Side-chain edits in a minibinder against an IS110-like transposase protein

The target was a transposase IS110-like N-terminal domain-containing protein from Lactobacillales: MDLLKTVFGIDVSSRKSNVCIMVNGQKVNDYAISNDMVGFNQLLGDLKQVTNPQIIFEATGVYSRRLQAFLDMHELRYVMMNPLEAKRKRSQKKDKG

The starting design was an 85-residue minibinder: HPVLDAIEAQLAEAQALGGTPERLAGLNKAALRLADLYAEAEEVKERGRREGSREGEEEIREADRAQRRIRRLFRAVMRFVRANQ

Computed backbone of the complex, before any changes:
């Protein structure tokens, strides 16, 4: 079941995170978790059912750092996208808008 | 480090007396606090790297020691919680 290319895309916000699970490019699940140990343990349970999952999220502040620390302490690998670049673009966009 | 000492004591109590739902909920809150402390220590290390001063280097070493202790305690807490579901 878990020998496929599985990607966990995580969209972190202040009180919750949206988790999108894709297998071989197809979305197979989409759900929200709280940004606490209840939600993180739900995510961990799903990660443990997958061989070598790829985890990807964007740094969005204190709650993304909490997720990052959780993953680090479980020794899980992840890709964190351009936090400063995303912040800079949002500031420039506010000036235009 | 009084917060880490308190969490160690909380884990030891649960190990000795059993993982009741209330104790497991408390340990999950402790694990979240450990994650926040780990993240805070990482921010200290980032700041120290930017400064490059002798004081900054010492702060990095202290934060790194704290992170190693935090990680060990976090793993022990999570092992207990998982075993007692």
């Amino acid at each position: 079941m878990d020998l496929l290319k599985t990607v966990f895309g995580i969209d972190v916000s202040s009180r919750k995170s949206n988790v999108c699970i894709m297998v071989n490019g197809q979305k197979v699940n989409d759900y929200a978790i709280s940004n606490d140990m209840v939600g993180f343990n739900q995510l961990l349970g799903d990660l443990k059912q997958v061989t070598n999952p790829q985890i990807i999220f964007e740094a969005t502040g204190v709650y993304s750092r909490r997720l990052q620390a959780f993953l680090d302490m479980h020794e899980l690998r992840y890709v964190m996208m351009n936090p400063l670049e995303a912040k800079r673009k949002r500031s420039q966009k506010k000036d235009k808008g | 480090h009084p917060v880490l000492d308190a969490i160690e004591a909380q884990l030891a109590e649960a190990q000795a007396l059993g993982g009741t739902p209330e104790r497991l909920a408390g340990l999950n809150k402790a694990a979240l606090r450990l994650a926040d402390l780990y993240a805070e220590a990482e921010e200290v290390k980032e700041r120290g790297r930017r400064e490059g001063s002798r004081e900054g280097e010492e702060e990095i070493r202290e934060a790194d020691r704290a992170q190693r202790r935090i990680r060990r305690l976090f793993r022990a807490v999570m092992r207990f919680v998982r075993a007692n579901q």

The binder's second and third helices lay against a mostly helical site. There, target M37, A69, F70 and M73 offered nonpolar surface, alongside the polar or charged target residues D36, R65, R66, D72, H74 and E75. All structures and binding effects here were model predictions, and experiments might show otherwise. Each candidate was built on and compared with the best design so far, called the reference.

The first candidate carried Y38M in helix 2, where the tyrosine rested against target A69, D72 and M73. Once the edit was introduced, the predicted interaction weakened. No reliable bound structure emerged, but a flexible methionine may have covered that surface less well than a broad ring.

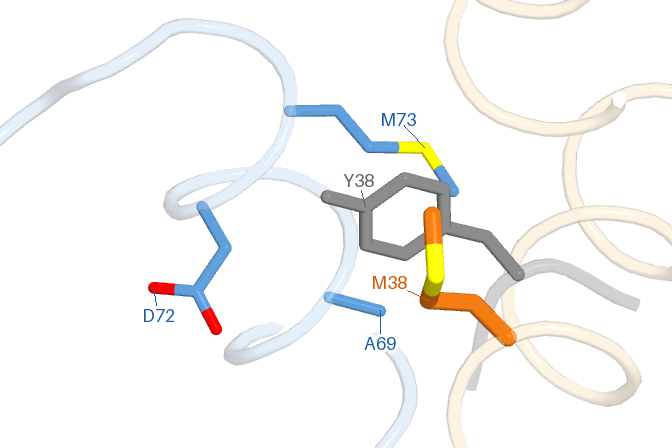
Y38M beside target A69, D72 and M73, with the old side chain in gray, the new one in orange and target residues in blue. Here and below, any dashes link polar atoms that lie close in one sampled model; the discussion ignores those that don't recur across predictions.

R71I replaced a helix 3 arginine that leaned on target M73. As a variant of the reference, it was predicted to be a weaker binder. Its placement on the target was uncertain, which left the cause unclear.

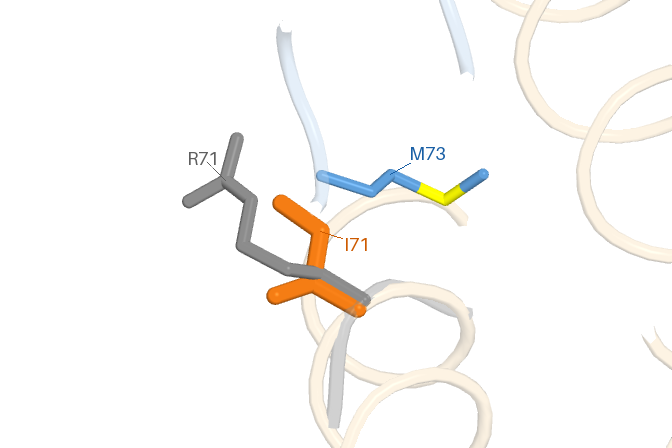
R71I laid onto the reference pose, near target M73.

A31M and L34A came together in helix 2, where A31 touched target M37 and L34 grazed target M73. Judged against the reference, this candidate's modelled hold was looser. It had no dependable pose, and crowding at position 31 could not be told apart from the loss of leucine at 34.

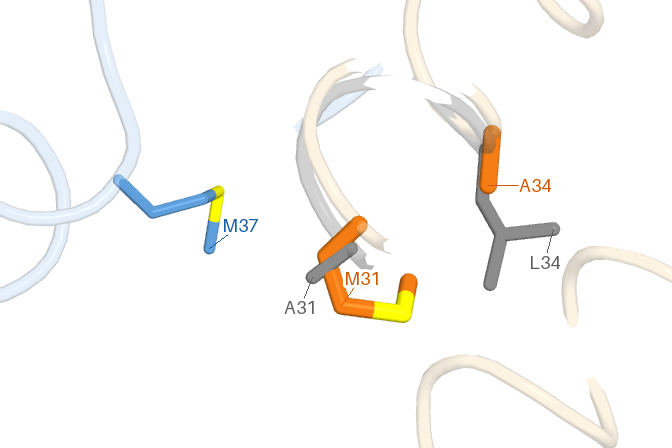
A31M and L34A laid onto the reference pose, with target M37.

L32K put a charge in place of a helix 2 leucine that sat against target D36 and R66. Predicted affinity diminished. The new contacts could not be established, though a lysine might have packed less well and been repelled by target R66.

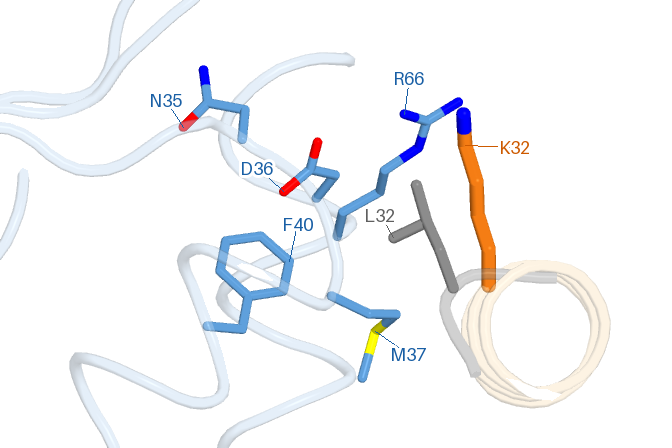
L32K with target N35, D36, M37, F40 and R66.

N28V changed a helix 2 asparagine in contact with target M37. The computed outcome was negative for binding. The complex was too uncertain to reveal why, but a nonpolar neighbor had not guaranteed a gain from a nonpolar edit.

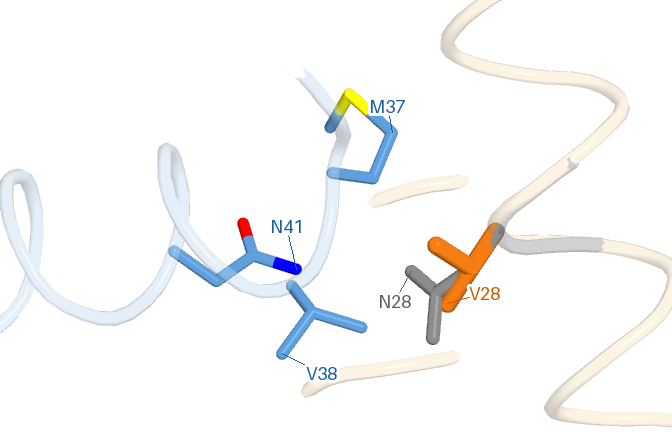
N28V superimposed on the reference pose, near target M37, V38 and N41.

L32V shortened the leucine lying against target D36 and R66. In this candidate, the binder's predicted hold was weaker, and no clear binding arrangement appeared. Since lysine had also lost, the position probably favored leucine's reach and shape as well as its nonpolar character.

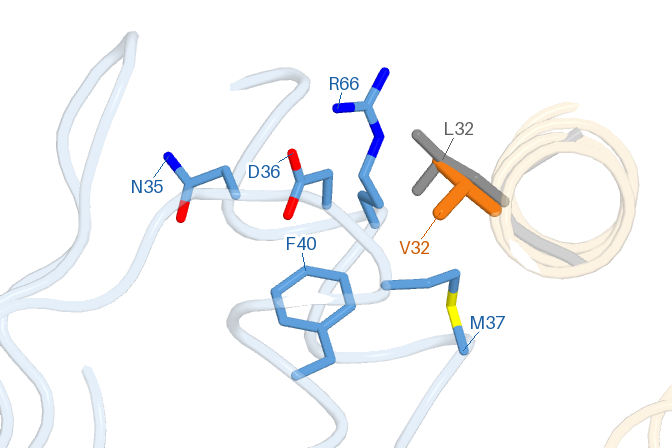
L32V superimposed on the reference pose, with target N35, D36, M37, F40 and R66.

The next candidate combined P2N, at a helix 1 position with no lasting target contact, and N28Y, at the asparagine beside target M37. With both introduced, the modelled interaction weakened, and the starting design remained the reference. The pose was unresolved. Tyrosine may have fitted position 28 poorly, but either edit could have been responsible.

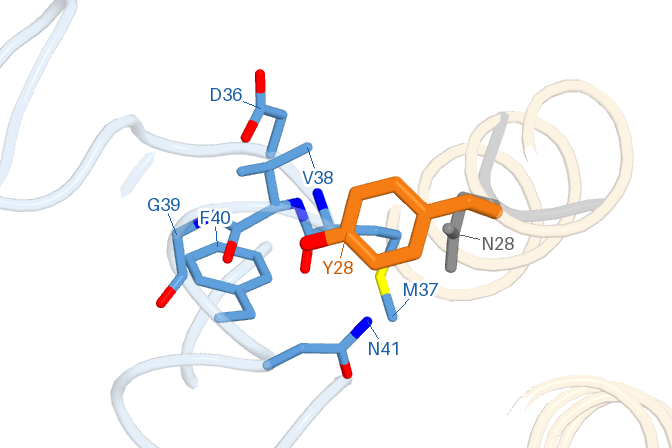
N28Y laid onto the reference pose, with target D36, M37, V38, G39, F40 and N41.

F74Y added a hydroxyl to a helix 3 ring nestled among target M37, F70, M73 and H74. This candidate was predicted to be a far stronger binder and became the reference. The tyrosine no longer packed against target F70, but kept the other contacts and formed a hydrogen bond to target H74. The gain likely came from giving that histidine a polar partner while retaining a ring against the methionines.

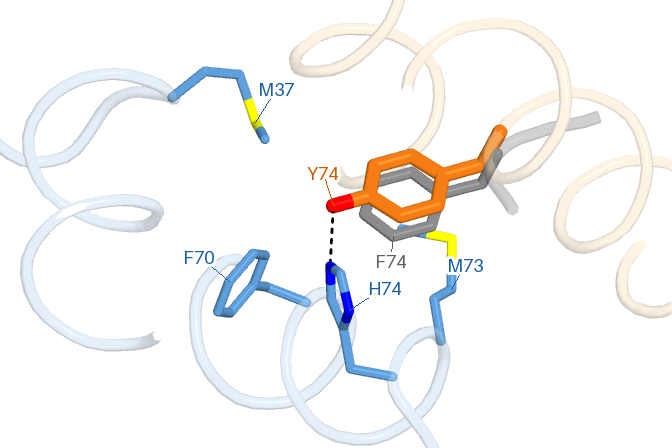
F74Y among target M37, F70, M73 and H74.

L34W and E46D were then made in helix 2. In the new reference, L34 brushed target M73 and E46 formed a salt bridge with target R65. The candidate's predicted hold was far looser, with no trustworthy pose. A bulky tryptophan might have disturbed the fit, or the shorter aspartate might have fallen short of the arginine, but neither edit was isolated.

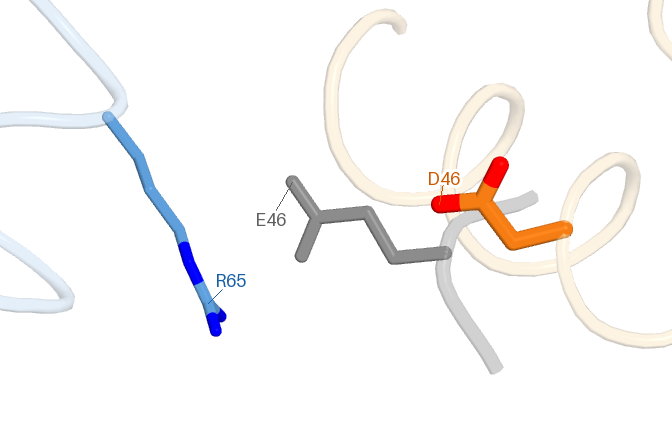
E46D beside target R65.

E46Y exchanged that same glutamate, the partner of target R65, for an uncharged ring. Predicted affinity fell below that of the reference. The tyrosine found no consistent target contact, suggesting that it gave up a charge pair and supplied nothing in return.

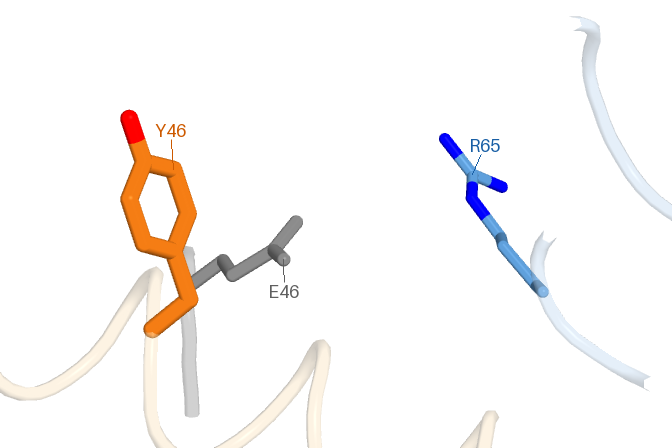
E46Y beside target R65.

R82I removed a positive charge in helix 3 that stood near the likewise positive target K48. The computed effect on binding was negative. Isoleucine made no lasting contact with the target, and the contacts did not explain the loss, since relieving repulsion would ordinarily help.

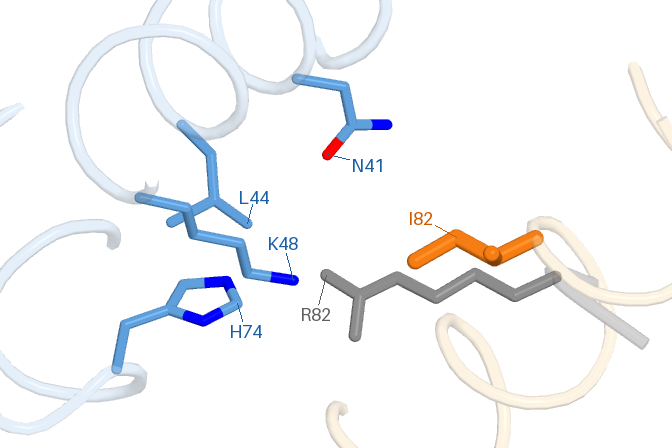
R82I with target N41, L44, K48 and H74.

I70Y enlarged a helix 3 residue that only skimmed target M73. The binder's predicted hold was about unchanged, and the edit was not kept. Tyrosine did not settle against the target, and the salt bridge from binder E46 to target R65 disappeared. That bridge alone therefore might not account for the E46Y result.

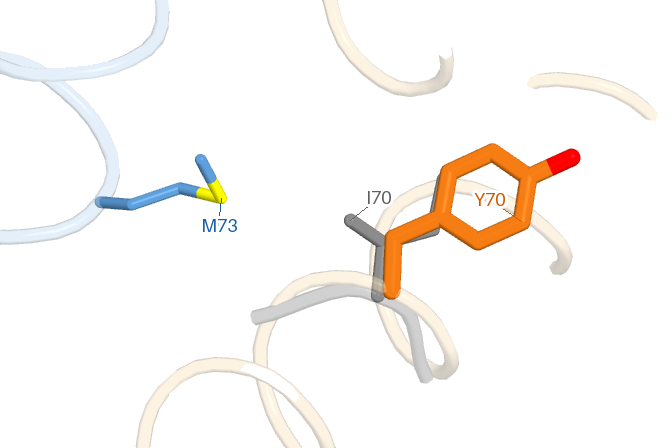
I70Y near target M73.

E43M replaced a helix 2 glutamate that both lay against target R65 and formed a salt bridge with it. Once methionine was introduced, the predicted interaction strengthened, and the edit joined F74Y in the reference. M43 kept the packing without the charge pair. Methionine plausibly suited the arginine's hydrocarbon stem, while binder E46 remained available for its charged tip.

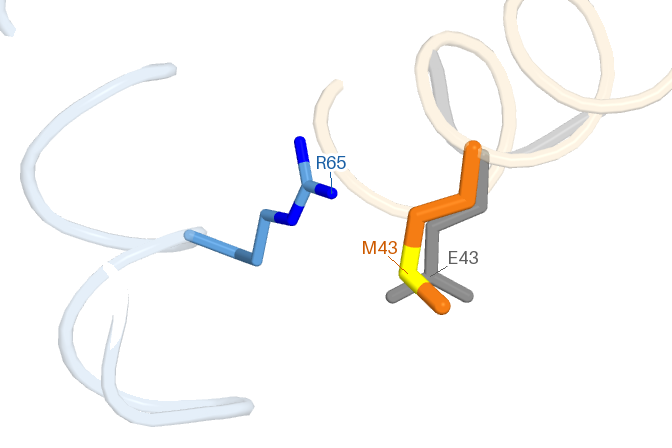
E43M beside target R65.

R82E reversed the charge of the arginine near target K48. This candidate was predicted to bind about as well as the reference and was not carried forward. The glutamate formed no stable contact, even with the lysine. Taken with R82I, this hinted that the position preferred a polar side chain, with little regard for the sign of its charge.

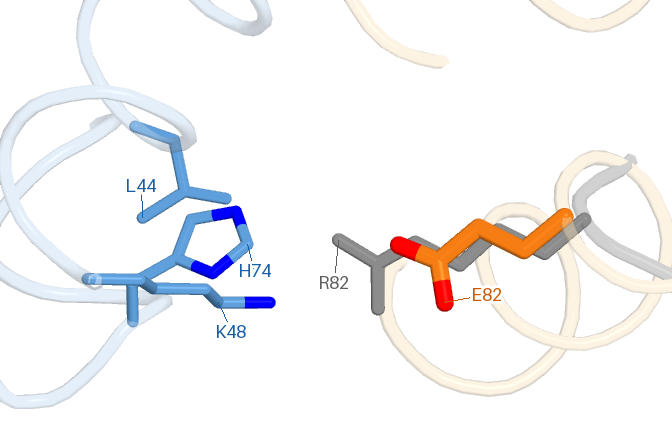
R82E with target L44, K48 and H74.

R71H and Y74Q were paired in helix 3. R71 by then only grazed target M73, whereas Y74 lay against target M37, M73 and H74 and hydrogen-bonded to the histidine. Against the reference, the modelled hold was far looser, and the binder could not be placed reliably. Loss of the ring was a plausible cause, although R71H could also have contributed.

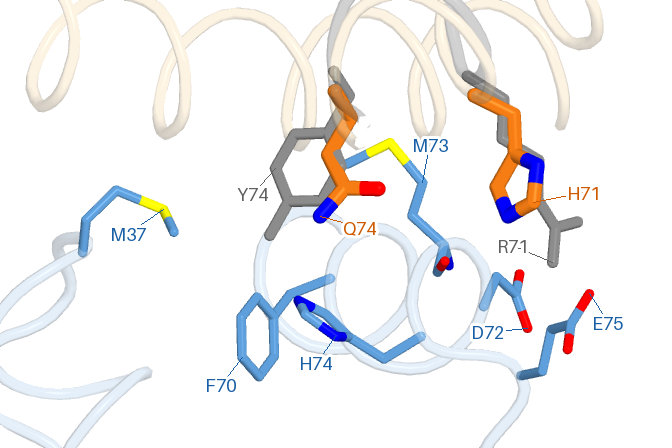
Y74Q and R71H laid onto the reference pose, with target M37, F70, D72, M73, H74 and E75.

A35V in helix 2 was combined with R71T in helix 3. The alanine had just reached target R66, A69 and M73, and the arginine lightly touched target M73. In this candidate the predicted hold was stronger, and both edits were kept. V35 fitted against target R66, A69, F70 and M73, while T71 stayed in only light contact with that methionine. Valine's extra methyl groups may have filled spare room, but neither edit was tested alone, so the gain belonged to the pair.

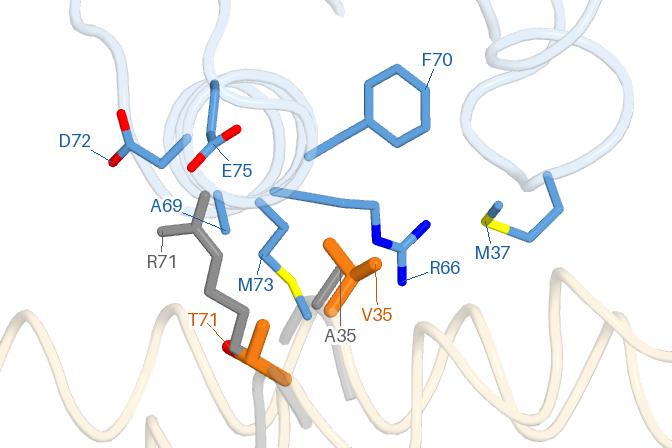
A35V and R71T with target M37, R66, A69, F70, D72, M73 and E75.

The best design overall carried A35V, E43M, R71T and F74Y. Its interface was modelled with confidence, and it was predicted to bind far better than the start.

Its sequence was: HPVLDAIEAQLAEAQALGGTPERLAGLNKAALRLVDLYAEAEMVKERGRREGSREGEEEIREADRAQRRITRLYRAVMRFVRANQ

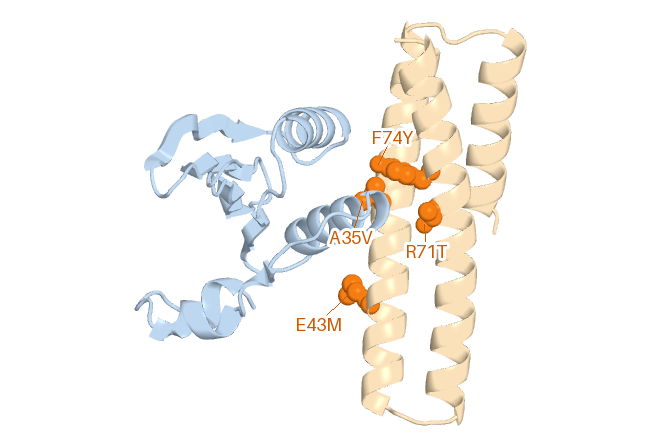
The final complex, with the target in pale blue, the binder in pale orange and side chains that differ from the start as orange spheres.

The predictions favored close nonpolar packing over target M37, A69, F70 and M73, supported by well-placed polar groups. The clearest preference was for tyrosine at binder position 74, offering a ring to the target methionines and a hydrogen bond to target H74. On helix 2, they favored leucine at 32, an aromatic ring at 38 and, together with threonine at 71 in helix 3, a compact valine at 35. Binder A31 and M78 further covered target M37. Target R65 was best served by methionine at binder position 43 and glutamate at 46. Salt bridges also joined binder D36 to target R66 and binder R75 to target E75, though neither was tested by an edit.

The predictions disfavored shortening or charging binder L32, trading the ring at 38 for methionine, and placing valine at 28, tyrosine at 46 or isoleucine at 71 or 82. Bulkier residues at 28, 31 and 34, and glutamine at 74, lost only within pairs of edits and were less certain warnings. Reversing the charge near target K48 brought no predicted benefit.